The starting design was a 63-residue minibinder directed against a target annotated as morphogenetic protein.

Target sequence: MTKIERPIIFSGGMVRAILDGRKTQTRRVIKNQPDVQGWIDKPITYNSSFGTWRYPCGAGGNWKCPYGRKDDWLWVRETHAIVPSMAYARSAGVPITINHNDVDYAAIYQASFDRGAGGIRWHPSIHMPRWASRIVLEITGVRVERLQGISTEDVLAEGINRITHGREGDFYHATHTTPHPNNKCYAEDAYKELWESINGPGSWDKNPWVWVIEFKRIDP

Starting binder sequence: MSKAEKSAMFILRFYQNEGLVKRYEIKQISKDILDLYIFFKNGSVTLFRIYEEDGEAETTFIR

Predicted starting complex, target first:
């Protein structure tokens, strides 16, 4: 049985969250937003026969998730560079993937490169070839939600760090792992900051309907 | 040409073909180790320490 694979792009911080095992969900704006005036209080249900989401009455739009459905695979595209295969072969903490079609070349990844970038020409994630992708995800579920309906558990599953400030309790941040004055008191505020860093200022307040794609990393 | 020399020349040529190299130095450290320094046009310097055993490089960022 052939697995269906589709590409998906993540920023470097989100790639690190996946690799750390913290990120198991991602939210993507539904291109053709549901008409909220007529549907605000109606549940949205999945139709397994068509692989689509719709209101139960059959009126309104049909939405097919462009990333797939449960049991489909996603291959991750991220910022990368193509380098001589031997240039980093013994470099601790520099993951590489050899091009199996041209063993003189390998991929390295900006998300896993904690060194000076002298001589590195980083390429945008959209240009990553399949052979260079080091992360494959299996979709474990797809749902449709309003963006601002995200729970604290879902914020953590998006890869936001929970950071204990001793007696002051838990704080949250997308990239900090230790106490810091800029950590947020509420998980939603940390996720809002992340969302707007990706989708632009004001994008949180639109409160769009989103695909919520749940996934697990497939071991190579 | 030895494994380490072949590796050094490939790494150097790759970065030269990218237009990134200002200058370079090669030093034979021992029979087992060859050092390639690349001085990049942006001012950074990288050491590729290449082992004769397998031609693989250990990379150190000098500046």
């Amino acid at each position: 049985m052939t697995k269906i694979e589709r590409p998906i792009i993540f920023s470097g911080g989100m790639v690190r969250a996946i690799l750390d095992g913290r990120k198991t969900q991602t939210r993507r704006v539904i291109k053709n937003q549901p008409d909220v005036q007529g549907w605000i209080d109606k549940p949205i249900t999945y139709n397994s026969s068509f692989g689509t989401w719709r209101y139960p009455c059959g009126a309104g739009g049909n939405w097919k998730c462009p990333y797939g459905r449960k049991d489909d695979w996603l291959w991750v595209r991220e910022t990368h560079a193509i380098v001589p295969s031997m240039a980093y072969a013994r470099s601790a903490g520099v993951p590489i993937t050899i091009n199996h079609n041209d063993v003189d070349y390998a991929a390295i990844y900006q998300a896993s490169f904690d060194r000076g970038a002298g001589g590195i020409r980083w390429h945008p994630s959209i240009h990553m070839p399949r052979w260079a992708s080091r992360i494959v995800l299996e979709i474990t579920g797809v749902r449709v939600e309003r963006l601002q309906g995200i729970s604290t558990e879902d914020v953590l599953a998006e890869g936001i760090n929970r950071i204990t400030h001793g007696r002051e309790g838990d704080f949250y941040h997308a990239t900090h792992t230790t106490p810091h004055p800029n950590n947020k008191c509420y998980a939603e505020d940390a996720y809002k900051e992340l969302w707007e860093s990706i989708n632009g200022p004001g994008s949180w307040d639109k409160n769009p309907w989103v695909w919520v794609i749940e996934f697990k990393r497939i071991d190579p | 040409m030895s494994k380490a020399e072949k590796s050094a020349m490939f790494i150097l040529r790759f970065y030269q073909n990218e237009g990134l190299v200002k200058r370079y130095e090669i030093k034979q450290i021992s029979k087992d180790i060859l050092d390639l320094y690349i001085f990049f046009k942006n001012g950074s310097v990288t050491l590729f320490r290449i082992y004769e055993e397998d031609g693989e490089a250990e990379t150190t960022f000098i500046r």

All structures were computed, and the effect of each mutation was inferred from the predicted interface rather than measured.

The binder's first helix laid Phe10, Ile11 and Phe14 around target Pro84, while its Glu18 reached target Arg121. Its sheet met the target loop spanning Met86 to Ser91, with Ala57 and Thr59 supplying hydrogen bonds and Glu53 and Asp54 forming salt bridges to target Arg90. Binder Phe40 and Phe61 lay against a glycine-rich target loop. Each variant was built on the incumbent, the best design at that point, and compared with it.

## Variant 1: p.Glu18Leu + p.Tyr51Asn

Binder Glu18, in the first helix, formed a salt bridge and a backbone hydrogen bond with target Arg121, while Tyr51, in the third strand, rested against target Arg90. For target binding, p.Glu18Leu + p.Tyr51Asn was predicted to be detrimental. No reliable pose emerged. Leucine lacks a polar group and asparagine has a short reach, so either arginine contact might have suffered.

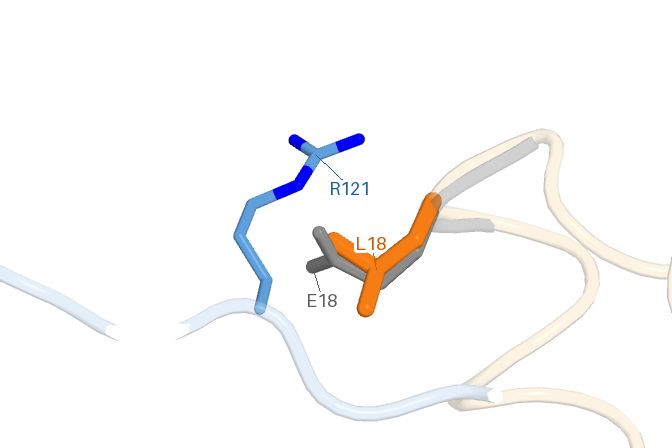
The p.Glu18Leu mutation is overlaid on the earlier pose near target Arg121, with the old side chain gray, the new one orange and target residues blue. In every panel, a dashed line is a polar contact in that particular model; the discussion ignores those that don't recur across predictions.

## Variant 2: p.Phe14Gln

Phe14 projected from the binder helix onto target Val83, Pro84 and Tyr105. Predicted affinity following p.Phe14Gln turned out lower. The complex could not be modelled with confidence, probably because a flexible amide was a poor substitute for a flat, nonpolar ring on this hydrophobic patch.

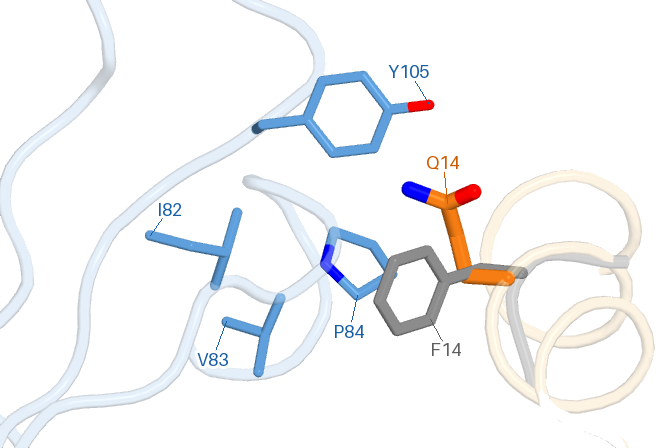
The p.Phe14Gln mutation is overlaid on the earlier pose beside target Val83, Pro84 and Tyr105.

## Variant 3: p.Phe48His + p.Phe61Val

Binder Phe48, in the third strand, touched target Ala87, and Phe61, in the fourth, lay across target Tyr88, Phe113, Arg115 and Gly116. The expectation from modelling was that p.Phe48His + p.Phe61Val weakened binding. Its placement was uncertain. Histidine added polarity and valine removed bulk, but their effects could not be separated.

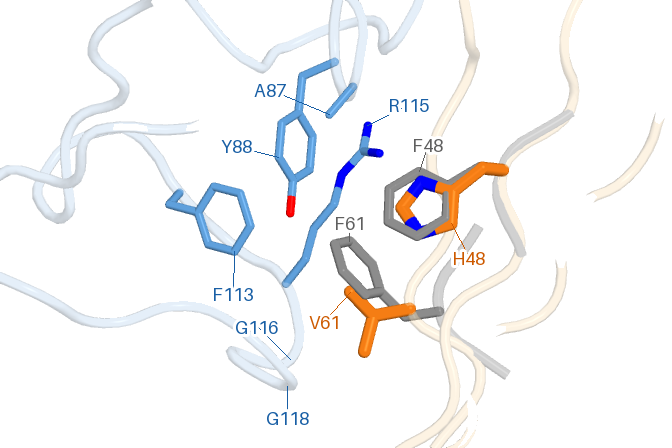
The p.Phe48His + p.Phe61Val mutations are overlaid on the earlier pose near target Ala87, Tyr88, Phe113 and Arg115.

## Variant 4: p.Phe10Asp

Phe10, in the binder helix, contacted target Pro84, Asp104 and Tyr105. The computed consequence of p.Phe10Asp was weakened binding. No convincing pose remained. Loss of the ring was the likely cause, perhaps compounded by a negative charge close to target Asp104.

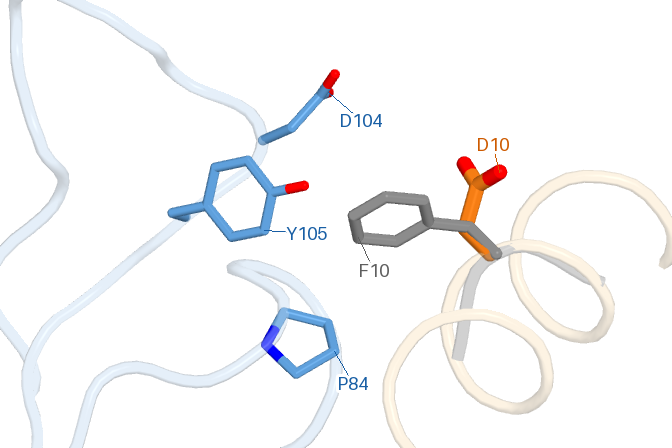
The p.Phe10Asp mutation is overlaid on the earlier pose beside target Pro84, Asp104 and Tyr105.

## Variant 5: p.Tyr51Glu

Binder Tyr51 leaned on target Arg90, which was already paired with binder Glu53 and Asp54. Swapped into the incumbent, p.Tyr51Glu impaired predicted binding. The binder had no dependable placement. Although glutamate can pair with arginine, another negative charge may have crowded an already acidic part of the binder.

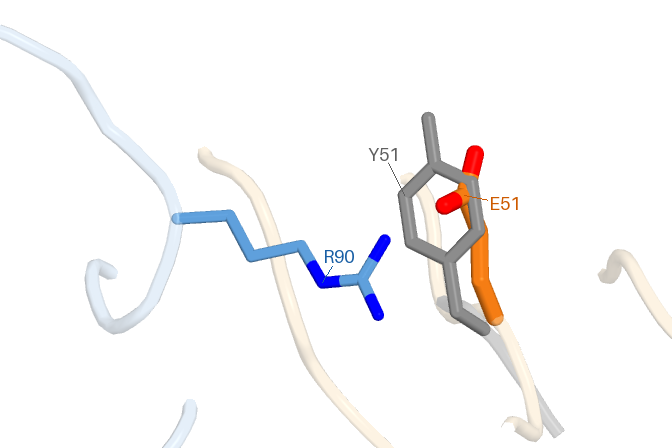
The p.Tyr51Glu mutation is overlaid on the earlier pose next to target Arg90.

## Variant 6: p.Ala57Gln

Ala57, in the binder's fourth strand, made backbone-to-backbone hydrogen bonds with target Met86 and Arg90 and nestled against Ala87. In terms of predicted binding, p.Ala57Gln was detrimental. The resulting pose was unreliable. Where backbones approached so closely, there was probably little room for a side chain much longer than a methyl group.

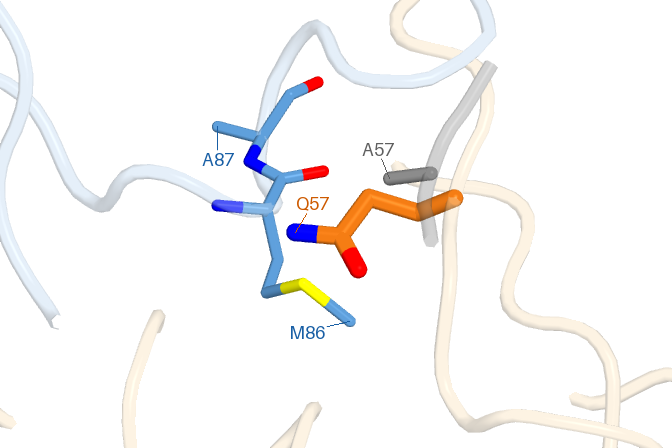
The p.Ala57Gln mutation is shown with target Met86 and Ala87.

## Variant 7: p.Phe48Arg

The ring of binder Phe48 covered target Ala87. Modelled affinity after p.Phe48Arg came out lower. No trustworthy arrangement was found. An alanine side chain offers nothing to compensate a charge, so this result suggested a need for nonpolar character, consistent with the earlier variant containing histidine.

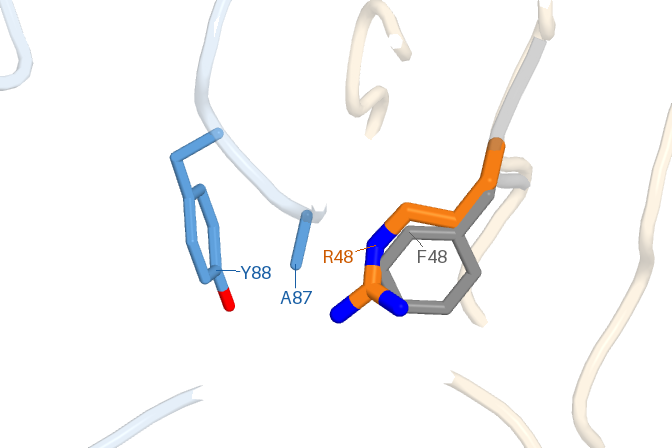
The p.Phe48Arg mutation is overlaid on the earlier pose beside target Ala87 and Tyr88.

## Variant 8: p.Phe10Asn

Binder Phe10 lay against Pro84, Asp104 and Tyr105 of the target. The calculations suggested that p.Phe10Asn weakened binding. The pose was again poorly defined. Because neutral asparagine fared poorly as well as aspartate, the missing hydrophobic ring explained both results better than charge repulsion did.

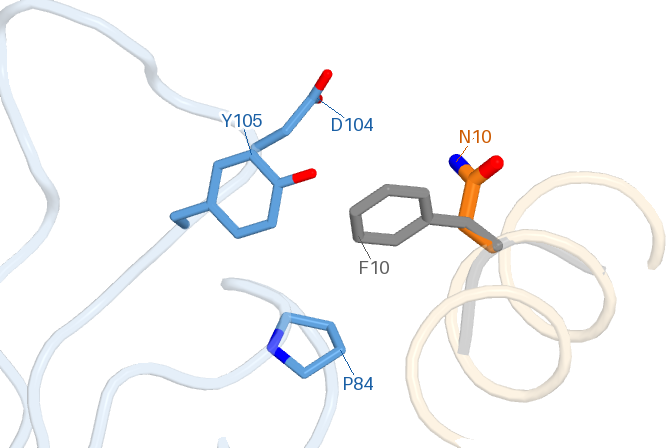
The p.Phe10Asn mutation is overlaid on the earlier pose near target Pro84, Asp104 and Tyr105.

## Variant 9: p.Ile11Glu + p.Asp54Tyr

Ile11, in the binder helix, touched target Pro84 and Ala87, while Asp54, in a binder loop, formed a salt bridge with target Arg90. The predicted consequence of p.Ile11Glu + p.Asp54Tyr was weaker binding. No credible complex resulted. Either a charge placed on a nonpolar surface or the forfeited salt bridge could have been responsible.

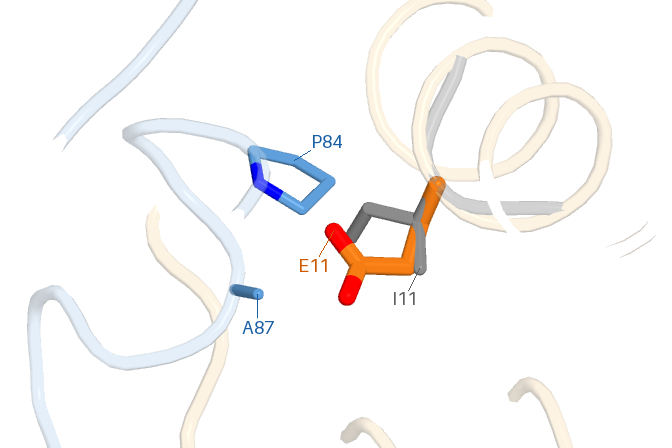
The p.Ile11Glu mutation is overlaid on the earlier pose beside target Pro84 and Ala87.

## Variant 10: p.Ala4Ile + p.Ser7Gln

Near the start of the binder helix, Ala4 had no persistent target contact and Ser7 only grazed target Met86. Introduced into the incumbent, p.Ala4Ile + p.Ser7Gln impaired modelled binding. The binder could not be placed with confidence. Both side chains grew, but the sparse original contacts did not explain the result.

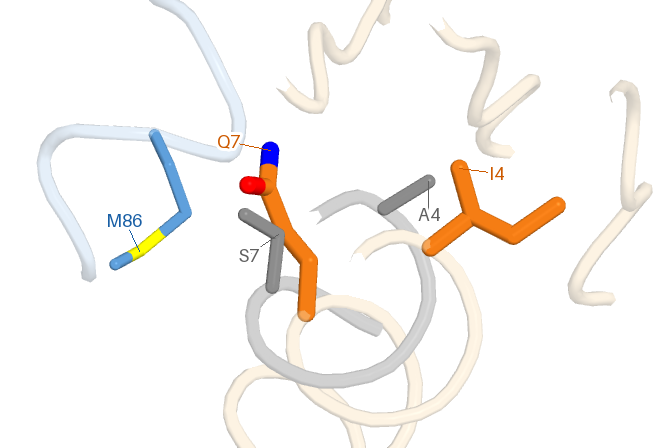
The p.Ala4Ile + p.Ser7Gln mutations are shown with target Met86.

## Variant 11: p.Phe40Trp

Phe40, in the binder's second strand, rested on target Gly118 and Gly119. For target binding, p.Phe40Trp was predicted to be highly beneficial, and this variant became the incumbent.

Trp40 lay on the same glycines. Lacking side chains, glycines leave the backbone exposed, and the broader indole ring probably covered it more fully. The binder helix also gained contacts, with Phe10 and Ile11 reaching target Met86 and Tyr15 reaching target Pro84, whereas binder Phe61 lost touch with target Phe113 and Arg115. A small reseating of the whole binder may therefore have contributed.

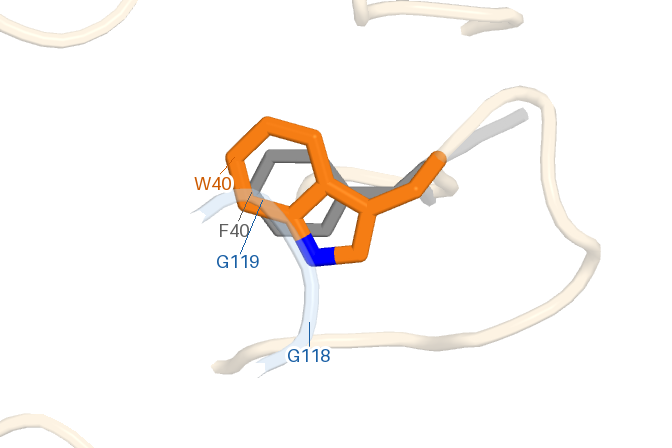
The p.Phe40Trp mutation is shown with target Gly118 and Gly119.

## Variant 12: p.Phe14Tyr

In the incumbent, which now carried Trp40, binder Phe14 still sat on target Val83, Pro84 and Tyr105. Predicted affinity following p.Phe14Tyr turned out far lower. No well-defined pose survived, although only a hydroxyl had been added. Together with the glutamine result, this suggested a snug site intolerant of polar groups.

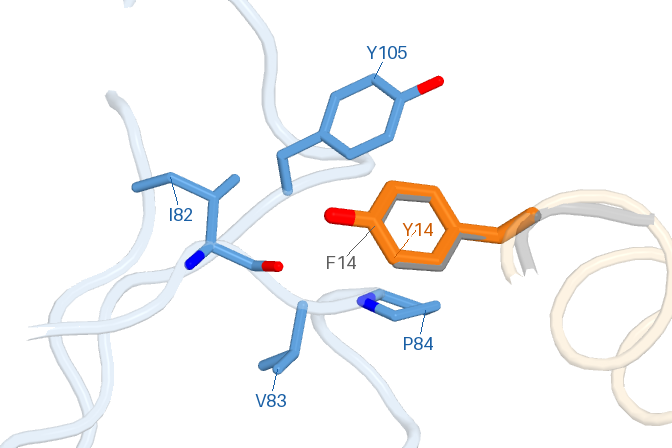
The p.Phe14Tyr mutation is overlaid on the earlier pose beside target Val83, Pro84 and Tyr105.

## Variant 13: p.Tyr51Gln

Binder Tyr51 remained against target Arg90. The modelling indicated that p.Tyr51Gln left binding essentially unchanged, so the incumbent was retained.

Gln51 also rested on Arg90. Binder Ala57 gained a backbone hydrogen bond with target Ala89, while binder Glu53 lost its salt bridge to Arg90. A long, neutral side chain apparently sufficed, in contrast to charged glutamate and possibly the shorter asparagine. Those had been tested before Trp40 was present, however, so the comparison was imperfect.

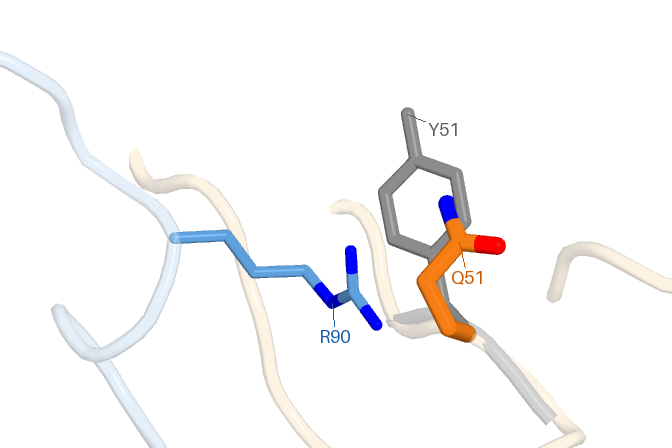
The p.Tyr51Gln mutation is shown with target Arg90.

## Variant 14: p.Ile11Ser + p.Phe14Leu

On the binder helix, Ile11 contacted target Pro84, Met86 and Ala87, and Phe14 contacted target Val83, Pro84 and Tyr105. The computed consequence of p.Ile11Ser + p.Phe14Leu was greatly weakened binding. The pose became unreliable. Both mutations reduced the nonpolar surface available around Pro84, a plausible cause, though leucine alone was never tested.

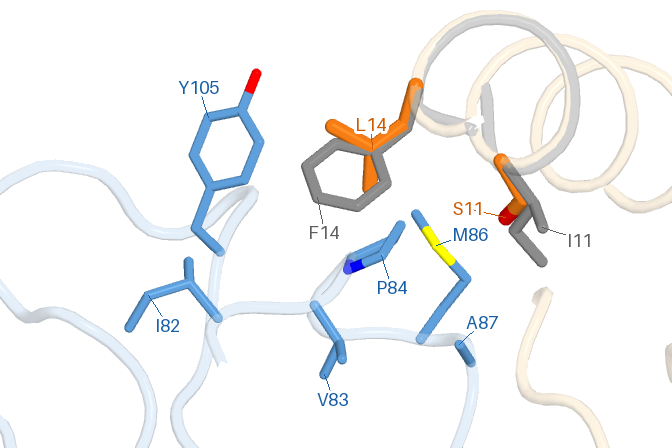
The p.Ile11Ser + p.Phe14Leu mutations are overlaid on the earlier pose near target Val83, Pro84, Met86, Ala87 and Tyr105.

## Variant 15: p.Glu18Gln + p.Lys22Glu

Binder Glu18 held its salt bridge and backbone hydrogen bond with target Arg121, while Lys22, in the first strand, had no lasting target contact. Swapped into the incumbent, p.Glu18Gln + p.Lys22Glu boosted predicted binding, and both mutations were kept.

Gln18 merely brushed Arg121, Glu22 made no stable contact, and binder Phe61 gained a contact with target Gly118. The salt bridge thus appeared dispensable in this background. The contacts did not clearly explain the improvement, and neither mutation could be credited individually.

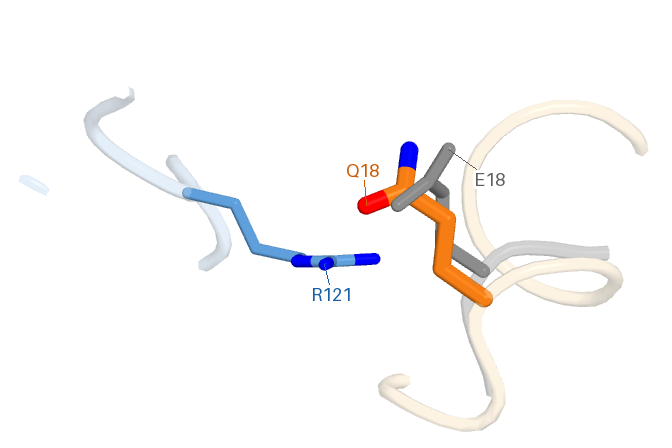
The p.Glu18Gln mutation is shown with target Arg121.

## The final design and the target's preferences

The best design carried p.Glu18Gln + p.Lys22Glu + p.Phe40Trp. Its modelled interface was confident, and its predicted binding far exceeded that of the starting design.

Final binder sequence: MSKAEKSAMFILRFYQNQGLVERYEIKQISKDILDLYIFWKNGSVTLFRIYEEDGEAETTFIR

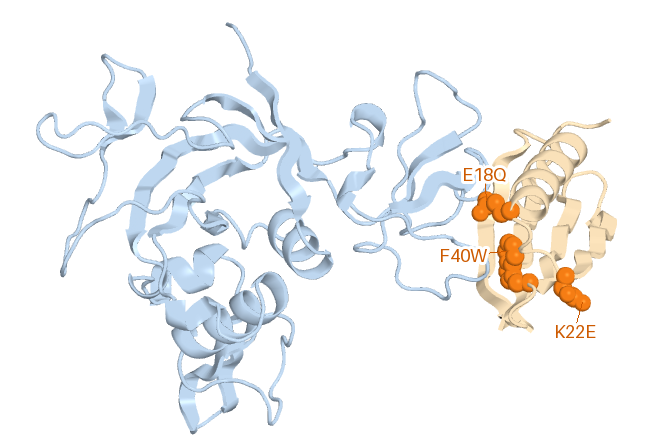
The final complex is shown with the target pale blue, the binder pale orange and side chains that differ from the start as orange spheres.

The predictions favored a hydrophobic helix face around target Pro84, with phenylalanine at binder positions 10 and 14 and probably isoleucine at 11, which was only changed alongside other residues. On the sheet, they favored tryptophan at 40 over target Gly118 and Gly119, the clearest single gain, and nonpolar phenylalanine at 48 over target Ala87. A small residue at 57 appeared to suit the backbone pairing, next to the hydrogen bonds from binder Thr59.

Near target Arg90, the final binder kept acidic residues at 53 and 54, while position 51 accepted neutral tyrosine or glutamine. The salt bridge to target Arg121 was not required when binder Gln18 and Glu22 came together. The predictions disfavored polar replacements at binder positions 10, 14 and 48, even a single hydroxyl at 14, as well as a long side chain at 57, negative charge at 51, and joint enlargement of 4 and 7.